The chemical problem at this site is one of mixed surfaces: a binder has to cover exposed leucines and isoleucines while accommodating the acids and arginines around them. The site is largely helical and belongs to a Panacea domain-containing protein from Xanthomonas. Every complex here is a computed model, and every binding outcome is a prediction drawn from it rather than a measurement.

The target sequence is MMGLLSRDQESFDVQKAIAAIGYLVEQTGESMYPLMKMMYLADKIHLERFGRFIAGDSYVAMARGPVPSHAYNLVKCVRGDIQDKALADGRQYFEYVHGTHELKLKVQPDYDELSGSDVDCLDEVVGIYKRLGKWAVRDLSHDTAWSKTWERKKGGRVVKAIKMPVHAIAEQYDDAEKVMSHLRDSTPGEAE

The starting 64-residue minibinder is NEKEKEIIKEIYTDGMIILYFLIFAAQKIKEKGGLDEETKKAIDSLLKALKKAKRALWEFKQSQ

Modelled complex:
């Protein structure tokens, strides 16, 4: 019965996240921050087309753009910055290179964790990266959902992260109502 | 055939990149402010057409 009431633990699929990050590392060889922006763009595309995030993550607006909360913590666990038993499996697959901030594969993830739609969305982002580089990826990630969320800072207080609700990310396409309806029907526990 | 599939993949990849950046650019112009309501409505109409084209290109690729 442990963990049955924790929506974050039940909704976030660590093995899919490891597979998605590993796929991007293998395809791009990039450092932590471009990888997190590529995850955002892939999740945004997947939400638009299929009504869900790839691994069921959640997003926060930070000063440098949107960040997947659980995938970011997974990488911080690999770096040794935090310890989180639920995210510890990442250490088996990844090595962090402190000098360059690269994330390297030690062991190939099980890519059968990714559906065909997951891979299709990741491939689109890899295509952008290969054609135009990491700065194009960063620019696309600084979208309206991020900028509107980040503007919500109040009182001049320094804040590190502000939650980006799924509907803010979804509002950027014609069928926002259709996407929200799909989220409600498909996975009741994922709409947070 | 394999050659046709490769051609479609390249058209899809390049076409989607163009559409992503056109949508991004239109959104950033709209966010800058100082635009009258008629110009905002024109940008919204452009965004709708670009998003429809993006969806259509994706659906074309899926039909292959």
């Amino acid at each position: 019965m442990m963990g049955l009431l924790s929506r974050d633990q039940e909704s976030f699929d660590v093995q899919k996240a490891i597979a998605a990050i590993g796929y991007l590392v293998e395809q791009t060889g990039e450092s932590m921050y471009p990888l997190m922006k590529m995850m955002y763009l892939a999740d945004k595309i997947h939400l638009e087309r299929f009504g869900r995030f790839i691994a069921g993550d959640s997003y926060v607006a930070m000063a440098r753009g949107p960040v997947p909360s659980h995938a970011y913590n997974l990488v911080k666990c690999v770096r040794g910055d935090i310890q989180d038993k639920a995210l510890a499996d990442g250490r088996q697959y990844f090595e962090y290179v402190h000098g360059t901030h690269e994330l390297k594969l030690k062991v190939q993830p099980d890519y059968d964790e990714l559906s065909g739609s997951d891979v299709d969305c990741l491939d689109e982002v890899v295509g952008i990266y290969k054609r135009l580089g990491k700065w194009a990826v960063r620019d696309l990630s600084h979208d309206t959902a991020w900028s509107k969320t980040w503007e919500r800072k109040k009182g001049g207080r320094v804040v590190k992260a502000i939650k980006m609700p799924v509907h803010a990310i979804a509002e950027q396409y014609d069928d926002a109502e259709k996407v929200m309806s799909h989220l409600r029907d498909s996975t009741p526990g994922e709409a947070e | 055939n394999e050659k046709e599939k490769e051609i479609i993949k390249e058209i899809y990849t390049d076409g989607m990149i163009i559409l992503y950046f056109l949508i991004f650019a239109a959104q950033k112009i709209k966010e800058k402010g100082g635009l009258d309501e008629e110009t905002k409505k024109a940008i919204d109409s452009l965004l709708k057409a670009l998003k429809k084209a993006k969806r259509a290109l994706w659906e074309f690729k899926q039909s292959q």

The binder's first helix lays I17, Y20, F21 and F24 across a greasy patch that includes target I128, L132 and L140. Its second helix sets W58 against target R49 and F50. Each candidate makes one or two swaps in the incumbent, the best binder so far.

Y20→L yields a binder predicted to grip about as firmly as the incumbent, which stays. The tyrosine touches target I45, I128 and L140 and hydrogen-bonds to E124; leucine keeps only L140. New bonds from binder Q27 and K51 to target E171 may offset the loss.

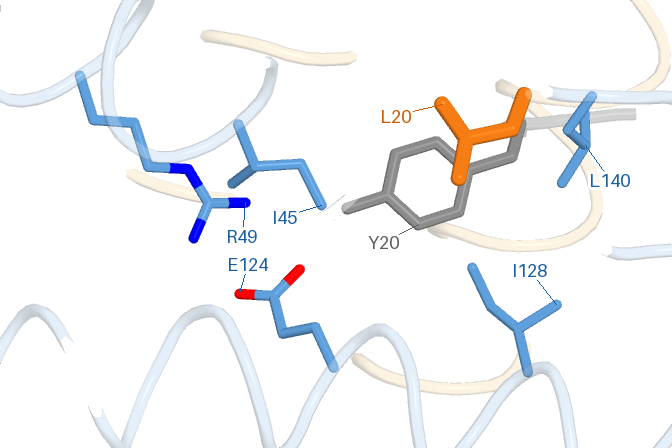
Y20→L near target I45, E124, I128 and L140, with the old side chain gray, the new one orange and target residues blue. In every panel, a dashed line is a polar contact in that particular model; the text goes by what most predictions agree on, which may be fewer bonds.

With Y12→L and M16→Q, the candidate likely ranks far below the incumbent. Y12 lies against target E124 and hydrogen-bonds to both it and R49, whereas leucine, shorter and without a hydroxyl, holds on to neither. Position 16 only grazes that pair before and after, so suspicion falls on Y12→L, though this candidate cannot separate the two.

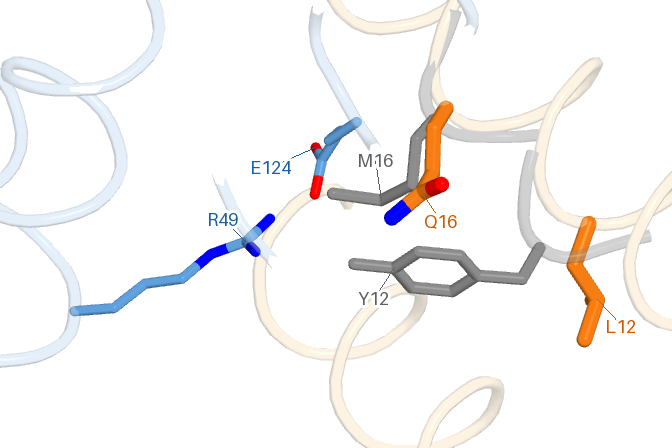
Y12→L and M16→Q beside target R49 and E124.

The predicted outcome of R55→Q is a loss of binding. The arginine merely brushes target E48 and R49, and glutamine makes no lasting contact. Perhaps a positive charge near E48 helps at a distance, but the direct contacts explain little.

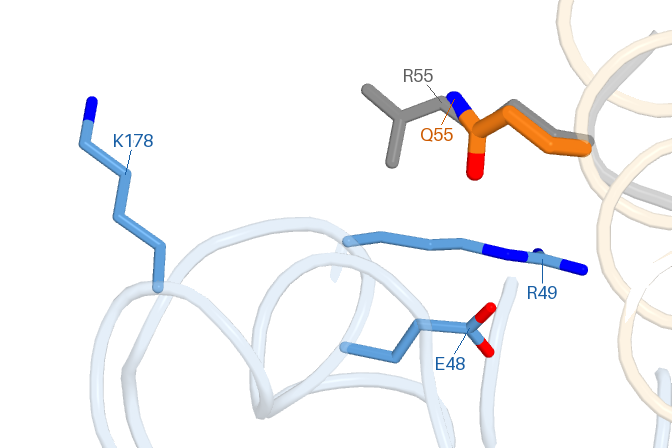
R55→Q with target E48, R49 and K178.

K28→A presumably makes the binder inferior to the incumbent. Lysine reaches the backbone of target H142 with a hydrogen bond, while alanine hardly reaches D139. The binder shifts, trading some hydrophobic contacts for others, so the cost may reflect that rearrangement as much as the missing bond.

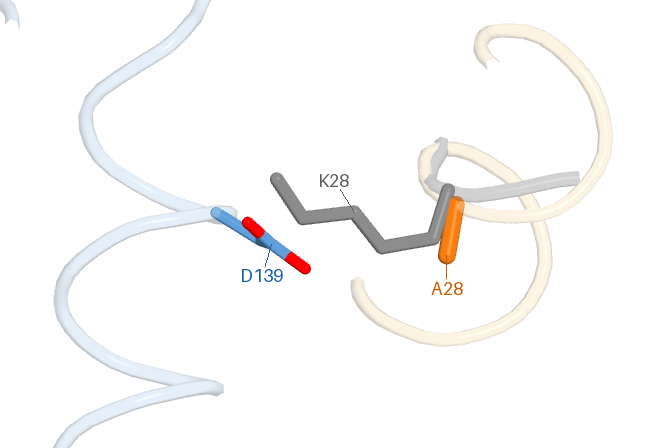
K28→A near target D139, with the old binder laid onto the new pose.

F24→H yields a binder expected to hold the target more firmly, and it becomes the incumbent. Phenylalanine rests on target D139 and L140. Histidine, in a shifted pose, still covers L140 and adds a hydrogen bond to the D139 backbone. A ring with polar nitrogens plausibly suits this border between greasy and charged surface.

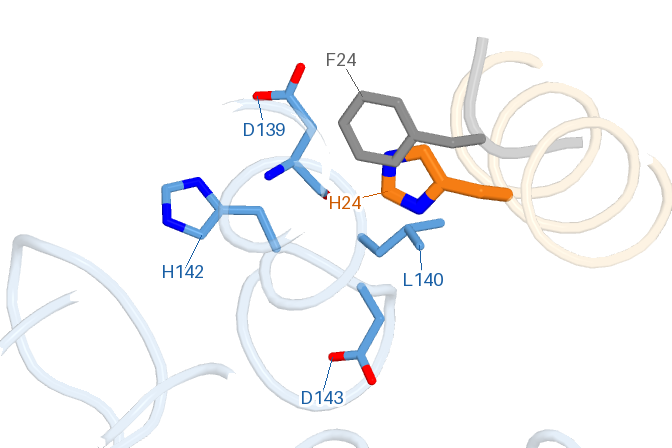
F24→H among target D139, L140, H142 and D143.

With Y20→H and K54→E, the candidate likely falls far below the incumbent. It has no reliable placement on the target, so there are no new contacts to read. Histidine could be too polar for the patch Y20 covers, and glutamate puts a like charge where K54 pairs with target E48. Either could be responsible.

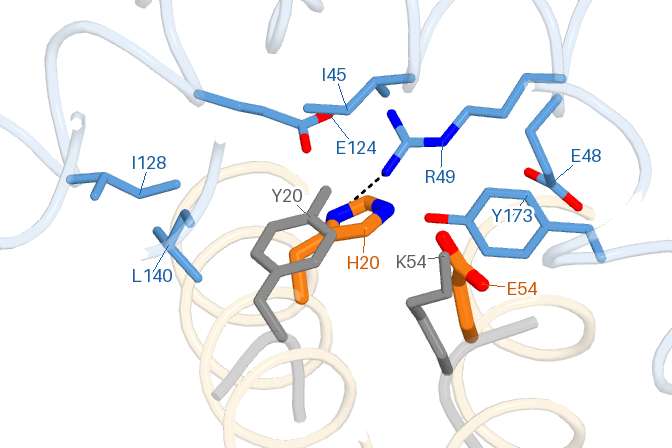
Y20→H and K54→E with target I45, E48, E124, I128 and L140.

The computed outcome of Y12→L alone is a large loss of binding. Its hold on target R49 and E124 again disappears, and binder Y20 comes off target L140. The swap is thus damaging without M16→Q, probably because tyrosine supplies both a ring to pack and a hydroxyl to engage the charged pair.

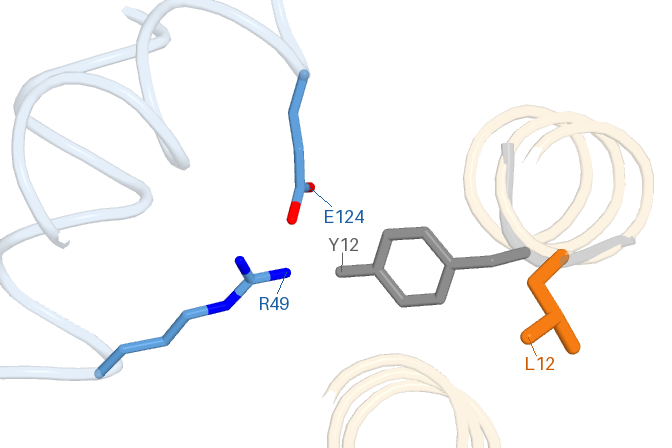
Y12→L beside target R49 and E124.

As for binding, H24→K with K48→M presumably leaves the candidate far inferior to the incumbent. The model cannot settle on a pose. Binder K48 has no stable target contact to lose, which points tentatively to position 24, where a flexible, charged lysine may be a poor substitute for a ring over target L140.

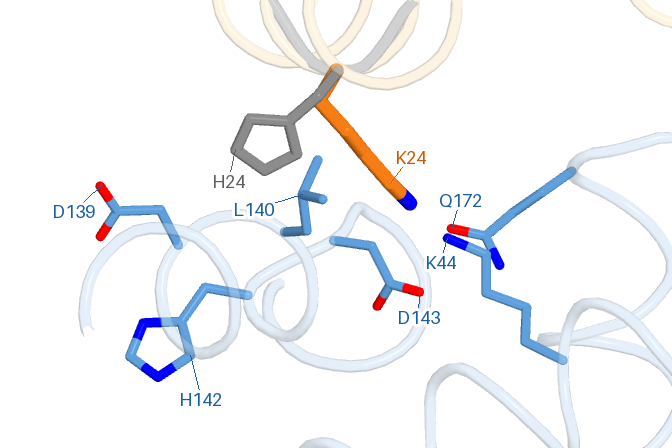
H24→K near target D139, L140 and D143, with the variant laid onto the earlier pose.

I17→F with E31→K yields a binder predicted to grip far less firmly. The bulkier phenylalanine keeps target R131 but trades I128 for L132. Lysine gives up the glutamate's hydrogen bonds to target T144 and S147 and only skims H142. The pose moves, pulling binder Y20 off target I45 and L140, and the blame cannot be divided.

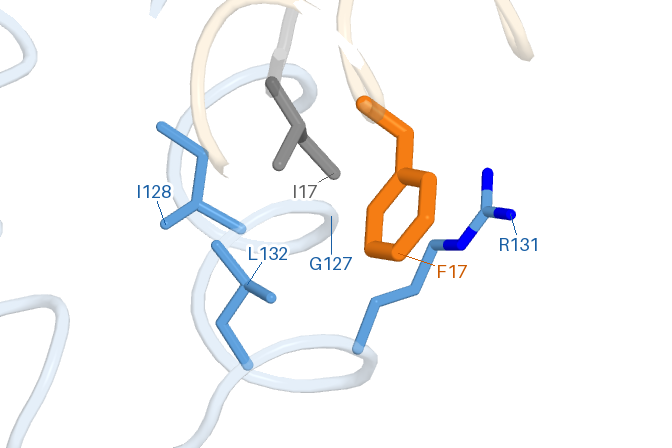
I17→F among target G127, I128, R131 and L132.

With K52→E and R55→E, the candidate likely ranks below the incumbent. Neither position touches the target consistently, before or after. Two charge reversals facing an acid-rich site could be repulsive at long range, which would fit R55→Q, but the contacts offer no evidence.

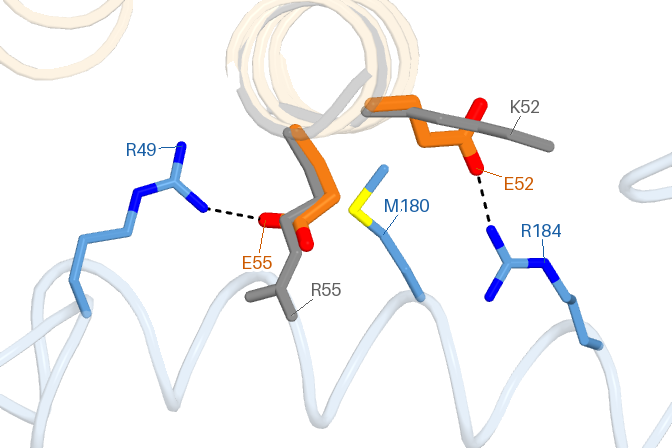
R55→E and K52→E with target R49, M180 and R184, the old binder laid onto the new pose.

The predicted outcome of E31→D with K52→E is no real change in binding, so the incumbent stays. The shorter acid keeps its packing and hydrogen bond at target T144 but loses S147, while position 52 remains out of contact. Binder K28 exchanges its bond to target H142 for a salt bridge with D139. Since K52→E passes here, R55→E looks the likelier cause of the previous loss.

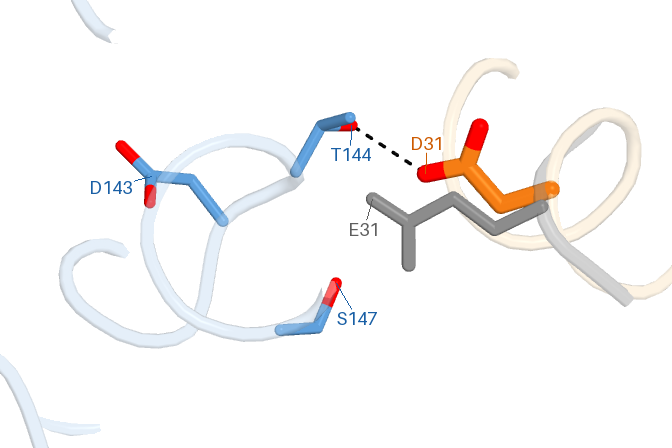
E31→D beside target D143, T144 and S147.

D14→K with E31→I presumably puts the binder on par with the incumbent, and neither is kept. Lysine forfeits the salt bridge to target R131, and isoleucine leans on target T144 without hydrogen bonds. Binder K28 again turns to target D139. Unless these changes cancel, neither the R131 bridge nor the hydrogen bonds from position 31 seem to count for much.

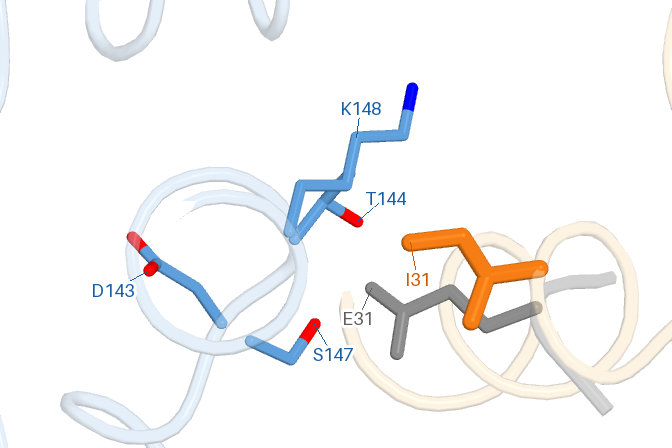
E31→I near target D143, T144, S147 and K148.

Y20→F with K52→Q yields a binder expected to grip far more weakly. Phenylalanine retains target I45 and I128 but loses L140 and the hydrogen bond to E124; position 52 still touches nothing steadily. The missing hydroxyl is a tempting explanation, yet leucine also lacks it and was tolerated, albeit in an earlier incumbent. The contacts leave the size of this loss unexplained.

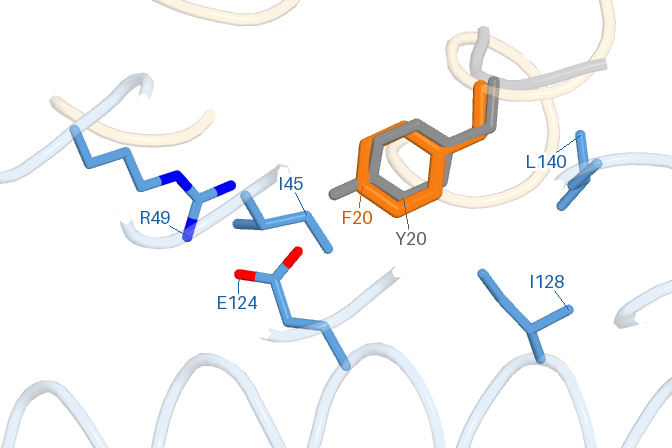
Y20→F among target I45, R49, E124, I128 and L140.

With I17→M and F21→Y, the candidate likely ranks beneath the incumbent. Methionine keeps target I128 and R131 and adds L132, while tyrosine covers the same L132, A136 and L140 as phenylalanine. Binder Y20 loses target L140. A hydroxyl on greasy surface or a floppier side chain might each carry a cost, despite the added contact.

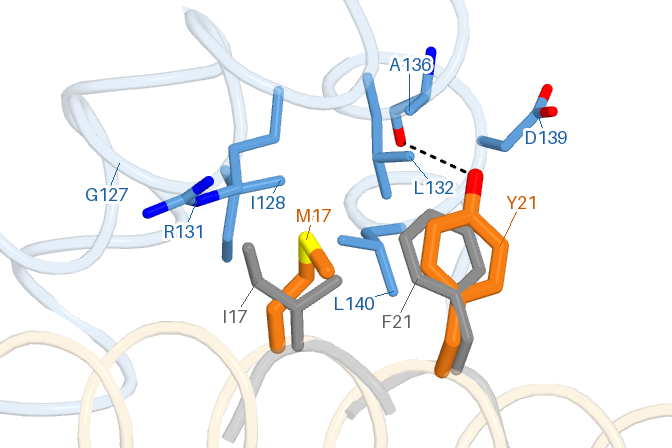
F21→Y and I17→M over target I128, R131, L132, A136 and L140.

The predicted outcome of D14→T with E31→Y is a gain in binding, and both pass into the new incumbent. Threonine drops the salt bridge and only grazes target R131. Tyrosine stretches along target T144, S147, K148 and E151, hydrogen-bonding to the last, and binder H24 picks up target D143. The broad footprint of the ring is the natural explanation, though neither swap is tested alone.

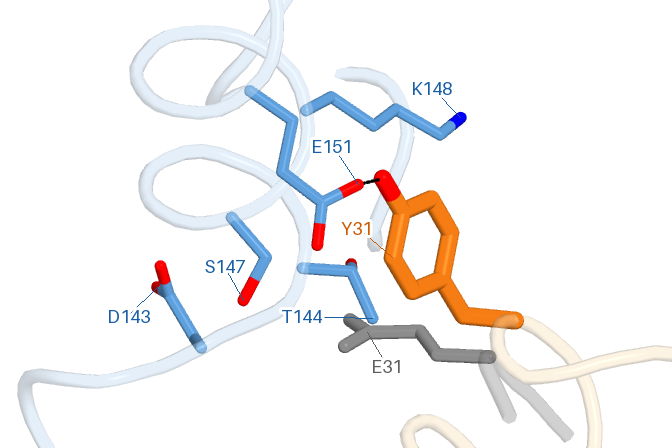
E31→Y along target T144, S147, K148 and E151.

A42→E presumably leaves binding level with the incumbent's, and it is not adopted. Neither alanine nor glutamate engages the target from this spot on the second helix. A salt bridge appears between binder R55 and target D175, with no evident benefit.

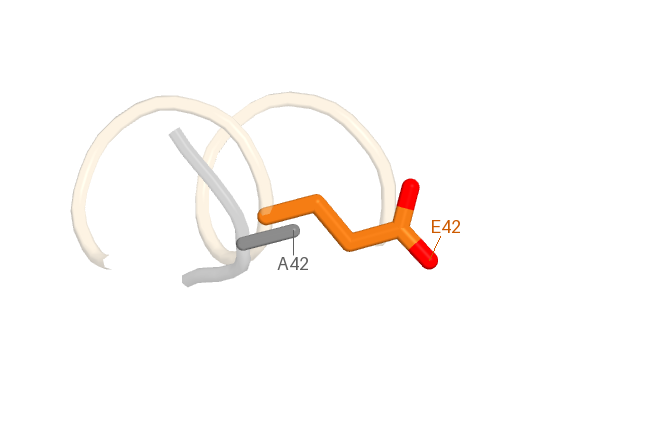
A42→E, with no target residue close enough to draw.

The best design overall carries F24→H, D14→T and E31→Y, and is predicted to bind far better than the start, with a confidently modelled interface.

Its sequence is NEKEKEIIKEIYTTGMIILYFLIHAAQKIKYKGGLDEETKKAIDSLLKALKKAKRALWEFKQSQ

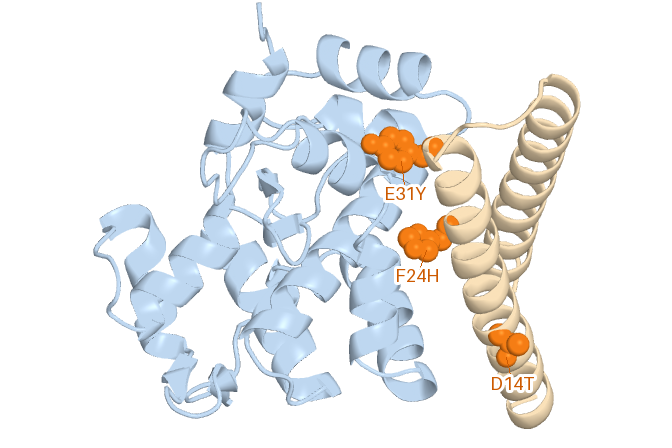
The whole final complex, with the target pale blue, the binder pale orange and side chains that differ from the start as orange spheres.

The predictions favor a binder with a hydrophobic center and rings that can hydrogen-bond around it. In the center, binder I17 and F21 cover target I128, L132, A136 and L140, and candidates that make them bulkier, floppier or more polar fare worse, though always in paired swaps. Binder Y20 joins that patch to target E124 and is the safest choice there, with leucine tolerated. At the edges, the clearest preferences are tyrosine at binder position 12, against target R49 and E124, and histidine at 24, against target D139 and L140. Tyrosine at 31, favored in company with T14, extends the interface to target E151.

On the second helix, binder W58 covers target R49 and F50 throughout, although it is never varied, and K51 and K54 pair with target D174 and E48. The models advise against leucine at binder position 12, alanine at 28 and stripping the positive charge from around 54 and 55. Binder positions 14, 42 and 52 appear more forgiving.